The target is an ANTAR domain-containing protein from Streptomyces, and the sequence used here may cover just one domain of it. Its site is mostly helical, with leucines, isoleucines, alanines and tryptophans lying among charged side chains.

Target sequence: MPAEQRRLITSAIDSAEEQLLQLRGVQTGPTAEVARRLLRGLGHSAGLIENAWKRTALAAVNGGVPLEEVARWVDVPVEVLRQMLTAGRQETGG

The starting design was an 84-residue minibinder: MLEKLIKKFDKLAEKFDDVYDNAPDDEKAELAEKTLNQMYDTAKEIIDYMKENDPDLEDLKKLHDVIKKVAYYLALYFVVKISS

All structures and outcomes here were computed, so each verdict reflects a predicted interface and not a laboratory measurement. Each mutant was made from, and compared with, the best design so far, called the reference. The initial reference, the starting design, could not be placed on the target with confidence.

Changing the binder's isoleucine 47 to histidine in helix 2 and leucine 57 to methionine in helix 3 had a negative predicted effect. Neither the mutant nor the reference had a reliable position on the target, so no contacts could explain the drop.

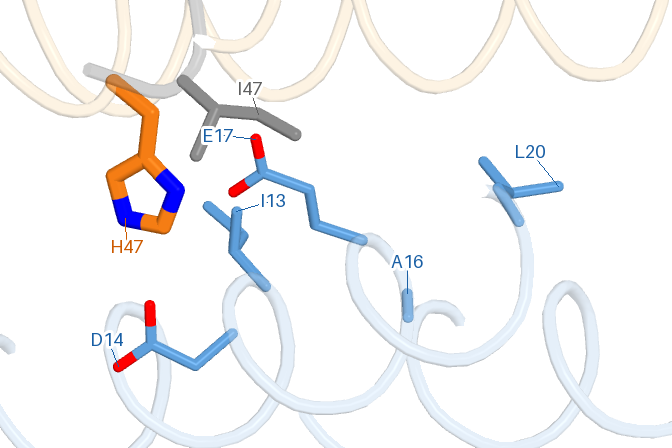
Isoleucine 47 to histidine near target Ile13, Ala16 and Glu17, with the old side chain gray, the new one orange and target residues blue. These views use one predicted model apiece and draw its polar contacts as dashes; some don't hold up in repeat predictions, and the text doesn't count them.

Leucine 57 to valine with histidine 64 to threonine, both in helix 3, was predicted to be harmless but no help. The binder's placement remained uncertain with these smaller side chains, and the starting design stayed the reference.

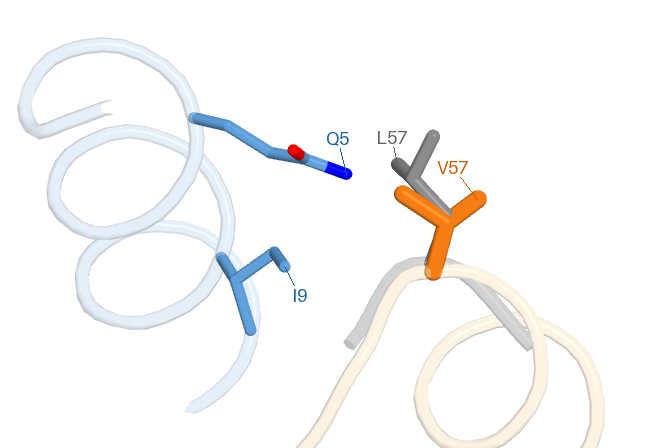
Leucine 57 to valine, with the old binder laid onto the new pose beside target Gln5 and Ile9.

The mutant carrying tyrosine 40 to phenylalanine and isoleucine 67 to leucine ranked about level with the reference. It did have a definable interface: Phe40 in helix 2 lay against target Leu20, Leu23, Arg24 and Gln27, while Leu67 in helix 3 met target Ala16, Leu20 and Ile49. These plausible contacts brought no advantage, and neither replacement was kept.

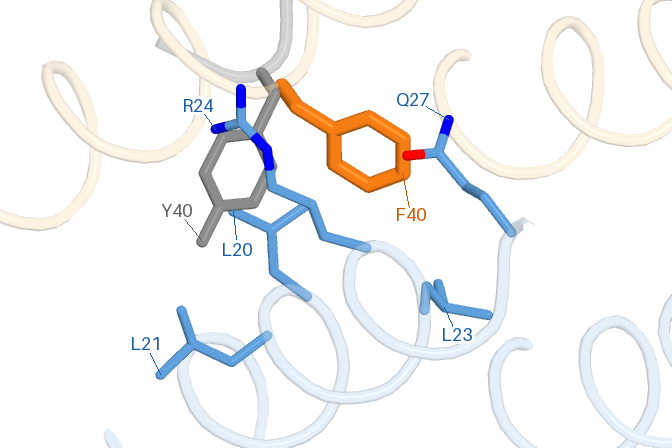
Tyrosine 40 to phenylalanine among target Leu20, Leu23, Arg24 and Gln27.

With tyrosine 40 to valine and histidine 64 to glutamine, the design ranked far higher. The binder now had a defined position, with Val40 against target Leu20 and Arg24. Gln64 rested on target Ile49 and Glu50 and hydrogen-bonded to Glu50 and Trp53. Glutamine's amide can both donate and accept hydrogen bonds, which probably suited those partners, though the smaller residue at 40 may also have mattered. Both replacements were carried forward.

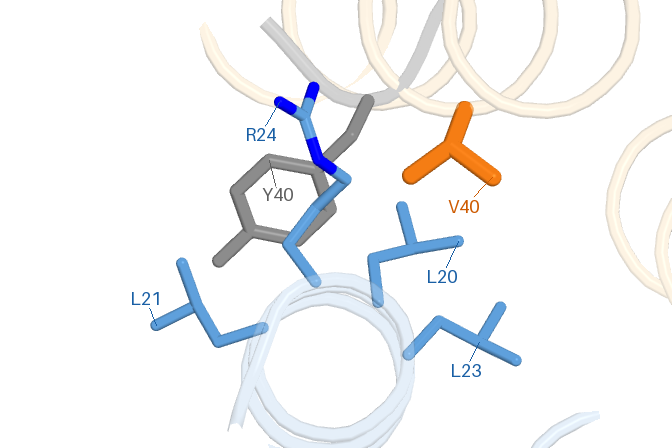
Tyrosine 40 to valine beside target Leu20, Leu21, Leu23 and Arg24.

Lysine 44 to phenylalanine, together with leucine 57 to valine, was predicted to be helpful. In helix 2, Lys44 had formed a salt bridge with target Glu17, whereas Phe44 lay across target Leu20, Leu21 and Arg24. Val57 kept target Trp53, Thr56 and Ala57 but no longer reached Trp73 or Val74. Covering the leucines with an aromatic ring is a plausible source of the gain, although that replacement was not tested alone. This mutant became the reference.

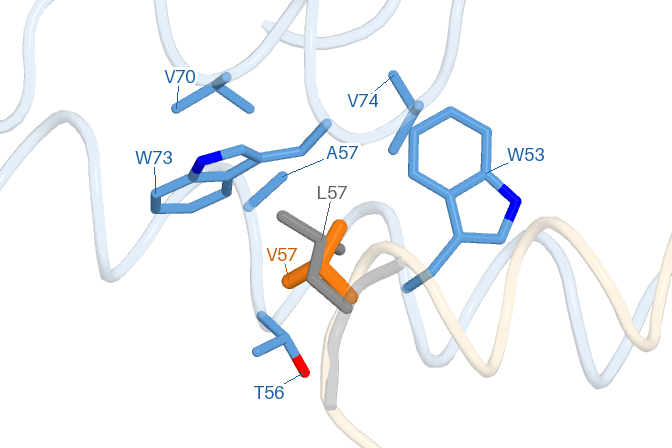
Leucine 57 to valine with target Trp53, Thr56, Ala57, Trp73 and Val74.

The predicted effect of glutamine 64 to threonine plus isoleucine 67 to phenylalanine was strongly negative. Gln64 had hydrogen-bonded to target Glu50 and Trp53; the shorter threonine bonded only to the Glu50 backbone and lost touch with Ala46 and Ile49. Phe67 retained isoleucine's hydrophobic neighbors and added target Ser45. Lost reach at 64, crowding at 67, or both could have been responsible.

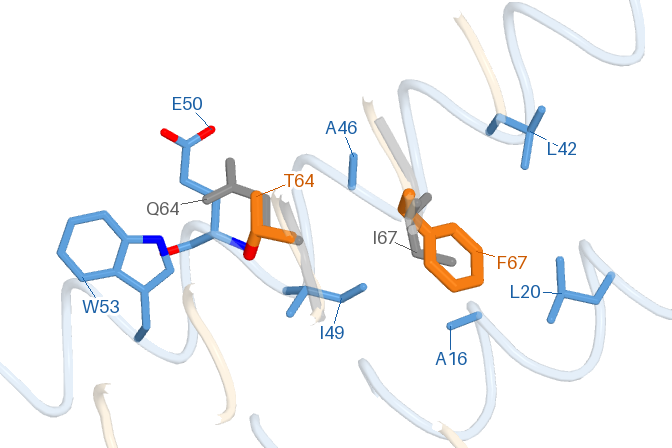
Glutamine 64 to threonine and isoleucine 67 to phenylalanine, with target Leu20, Leu42, Ile49, Glu50 and Trp53.

Methionine 50 to leucine in helix 2 and glutamate 58 to leucine in helix 3 gave a mutant that ranked lower. Either residue at 50 only grazed target Ile13. Glu58 had rested against target Trp73, but Leu58 merely brushed Trp73 and Val74, and binder Pro55 lost target Ile9. A more hydrophobic side chain did not produce closer packing here.

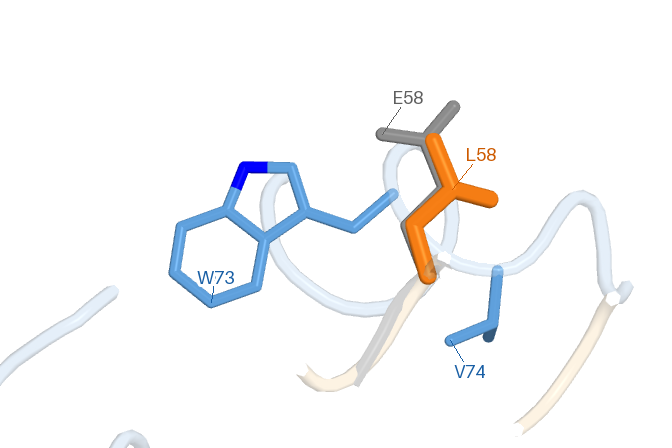
Glutamate 58 to leucine next to target Trp73 and Val74.

Alanine 43 to tyrosine in helix 2, paired with alanine 75 to methionine in helix 3, was predicted to be harmful. The larger side chains found no new partners, still meeting target Leu20 and Leu39 respectively. Some contacts formed elsewhere, but binder Ile47 and Ile67 both lost target Ala16, and Asn37 lost its backbone hydrogen bond to target Arg24. The added bulk may have disturbed how the helices sat.

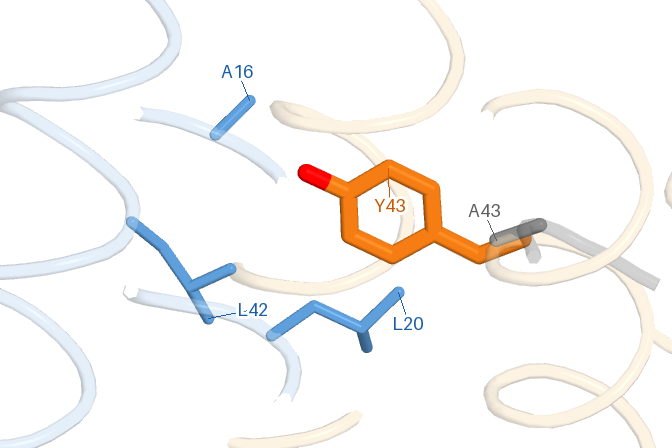
Alanine 43 to tyrosine near target Ala16, Leu20 and Leu42.

Changing lysine 51 to arginine and isoleucine 82 to valine sent the design far lower in the ranking. In helix 2, Arg51 kept lysine's salt bridge to target Glu17 and added one to Asp14. Near the end of helix 3, position 82 switched from target Thr31 to Ala59. The whole binder shifted, and its Asn37 and Asp41 lost their bonds to target Arg24, a rearrangement that seemingly outweighed the extra charge pair.

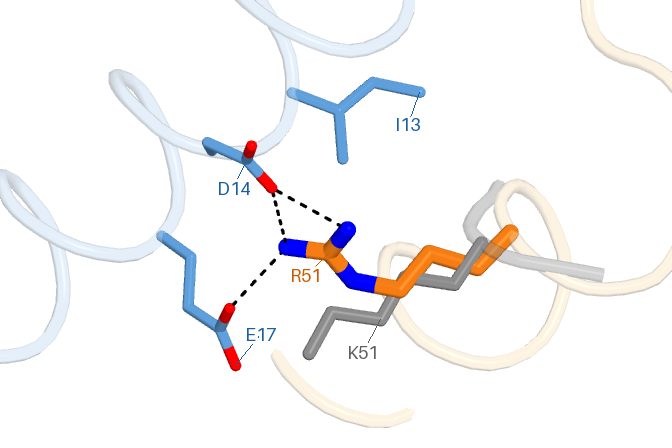
Lysine 51 to arginine, with the old binder laid onto the new pose by target Ile13, Asp14 and Glu17.

Glutamine 64 to tyrosine with leucine 74 to lysine was predicted to be very harmful. The binder could no longer be placed reliably. In the reference, Leu74 of helix 3 sat among target Leu23, Leu38 and Leu39, where burying a charge would probably be costly. Tyrosine also removed the hydrogen-bonding amide at 64, so either replacement could have done the damage.

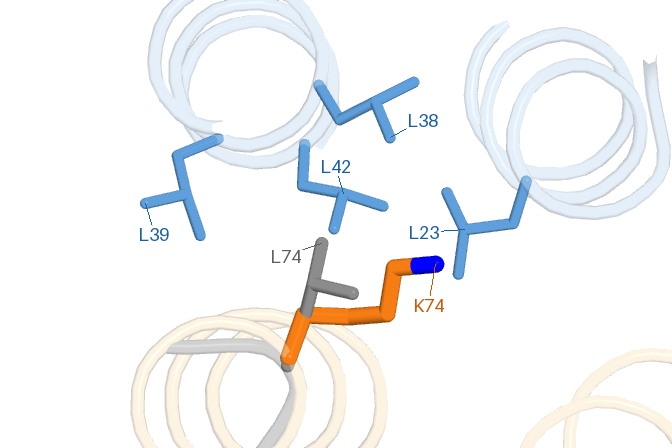
Leucine 74 to lysine, with the mutant laid onto the earlier design's pose among target Leu23, Leu38, Leu39 and Leu42.

A mutant combining asparagine 37 to histidine and lysine 61 to arginine ranked below the reference. In helix 2, Asn37 had made a backbone hydrogen bond to target Arg24, while His37 had no lasting contact. In helix 3, Arg61 stayed against target Trp53 and Val74 and added a hydrogen bond to the Val74 backbone. Binder Val40 also lost target Arg24, suggesting that loosening there cost more than the new bond returned.

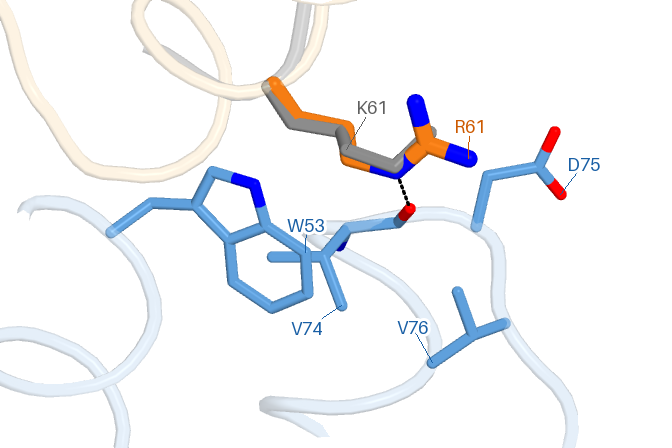
Lysine 61 to arginine beside target Trp53, Val74, Asp75 and Val76.

The predicted effect was neutral for glutamate 30 to aspartate with valine 57 to isoleucine. Position 30, in helix 2, had no consistent contact with the target in either form. Ile57 kept valine's partners and extended to target Trp73 and Val74, while binder Pro55 lost target Ile9. The extra reach brought no evident benefit, and Val57 stayed.

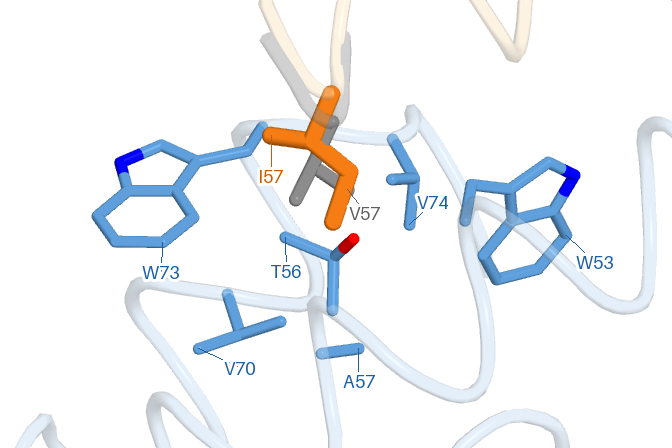
Valine 57 to isoleucine with target Trp53, Thr56, Ala57, Trp73 and Val74.

Aspartate 41 to proline and lysine 61 to tyrosine together ranked far lower. Asp41 had formed a salt bridge with target Arg24; proline made no stable contact, and binder Asn37 and Val40 lost that arginine too. Tyr61 retained target Trp53 and Val74 and hydrogen-bonded to the latter's backbone. Proline seems the likelier cause, since it removed a charge and lacks the backbone NH that would support helix 2, but the two were not separated.

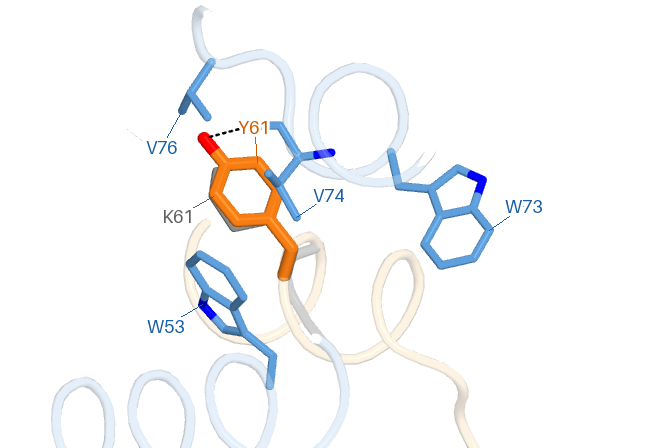
Lysine 61 to tyrosine near target Trp53, Trp73, Val74 and Val76.

Alanine 43 to threonine plus glutamate 58 to tyrosine left the ranking essentially unchanged. Each kept its partner, target Leu20 for position 43 and Trp73 for 58. Binder Phe44 lost target Arg24, and binder Ile67 and Val70 lost target Leu20, apparently at little net cost. Position 43 may accept modest growth more readily than a large ring. Neither replacement was retained.

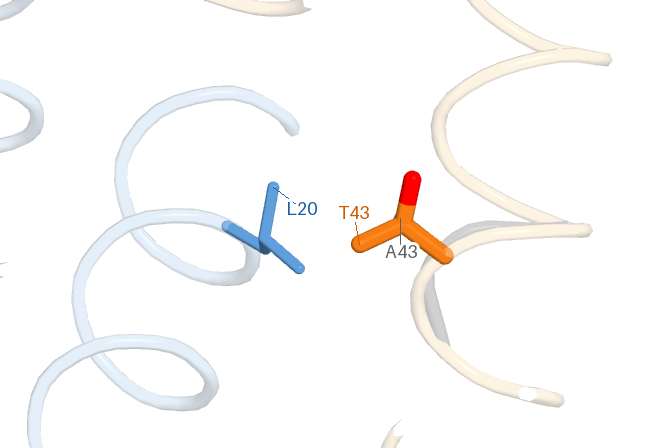
Alanine 43 to threonine against target Leu20.

Valine 57 to isoleucine, this time with leucine 74 to phenylalanine, was predicted to be harmless. Ile57 again reached target Trp73 and Val74. Phe74 held on to target Leu23, Leu38 and Leu39 and added Pro30 and Ala35, while binder Asn37 and Val40 lost target Arg24. The leucine patch appeared to tolerate a larger hydrophobic residue, but with no net gain the reference stood.

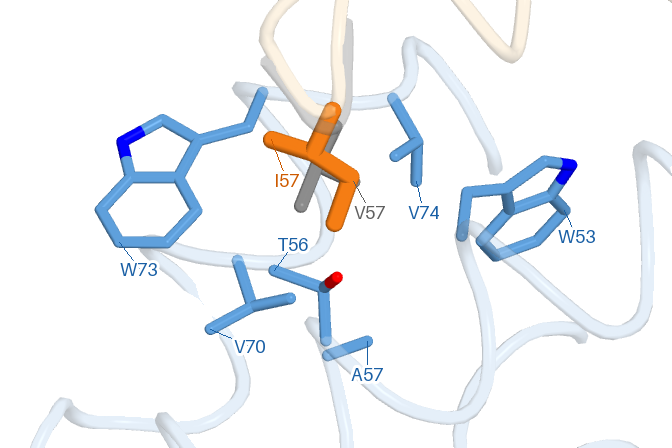
Valine 57 to isoleucine among target Trp53, Thr56, Trp73 and Val74.

Lysine 68 to tyrosine and leucine 74 to aspartate, both in helix 3, had a large negative predicted effect. The mutant had no dependable placement. Lys68 had only skimmed target Ala46, whereas Leu74 had nestled among the target's leucines, which offer a carboxylate nothing in exchange for shedding its water. That points toward Asp74, without excluding an effect of the tyrosine.

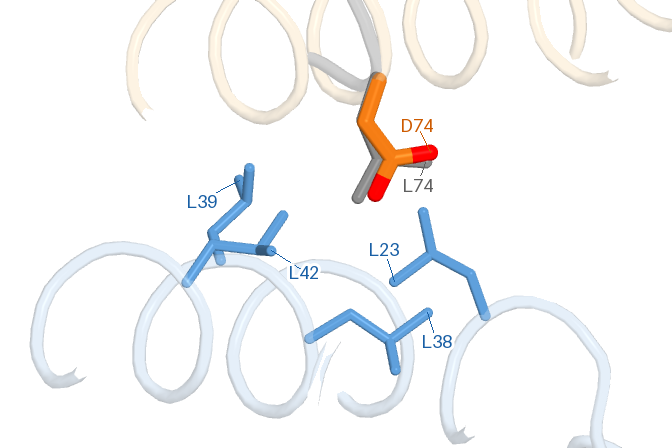
Leucine 74 to aspartate, with the mutant laid onto the earlier design's pose among target Leu23, Leu38, Leu39 and Leu42.

The design ranked lower with leucine 60 to glutamine and isoleucine 82 to asparagine. Early in helix 3, Gln60 kept target Ile9 and Trp53 and hydrogen-bonded to the Trp53 backbone, but lost Ala52. Asn82 gave up isoleucine's contact with target Thr31, and binder Asn37 and Val40 parted from target Arg24. The polar side chains probably sacrificed more packing than the new bond repaid.

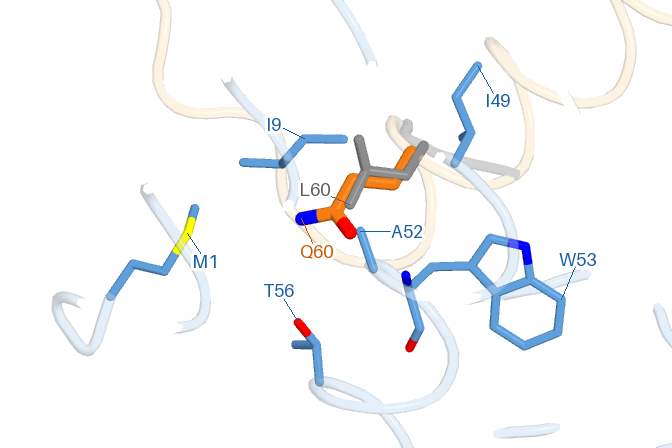
Leucine 60 to glutamine near target Ile9, Ala52, Trp53 and Thr56.

The best design overall combined tyrosine 40 to valine, histidine 64 to glutamine, lysine 44 to phenylalanine and leucine 57 to valine. It ranked far higher than the start and had a confidently predicted interface.

Final sequence: MLEKLIKKFDKLAEKFDDVYDNAPDDEKAELAEKTLNQMVDTAFEIIDYMKENDPDVEDLKKLQDVIKKVAYYLALYFVVKISS

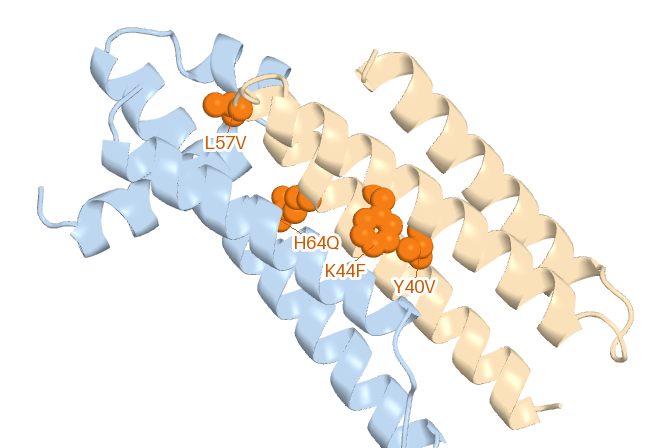
The final complex, with the target pale blue, the binder pale orange and side chains that differ from the start as orange spheres.

For this target, the predictions favored a hydrophobic face built from binder helices 2 and 3. Val40, Ala43, Phe44 and Ile47 covered the target helix running from Ala16 to Arg24. Ile67, Leu74 and Phe78 continued that face over target Ile49, Leu42, Leu38 and their neighbors, while Val57 and Leu60 met target Trp53 and Ile82 reached target Thr31. Isoleucine was tolerated at binder position 57, threonine at 43 and phenylalanine at 74.

The favored polar residues had specific partners: Gln64 for target Glu50 and Trp53, Asn37 and Asp41 for target Arg24, Lys51 for target Glu17, and the loop residue Asp54 for target Arg6.

Because replacements came in pairs, blame at any one position remains an inference. Still, the predictions argued against a charge at binder position 74, threonine or tyrosine in place of Gln64, proline at 41, large rings at 43 or 67, and polar residues at 60 and 82. They favored preserving the close hydrophobic fit and its existing polar partners over adding another hydrogen bond or salt bridge at their expense.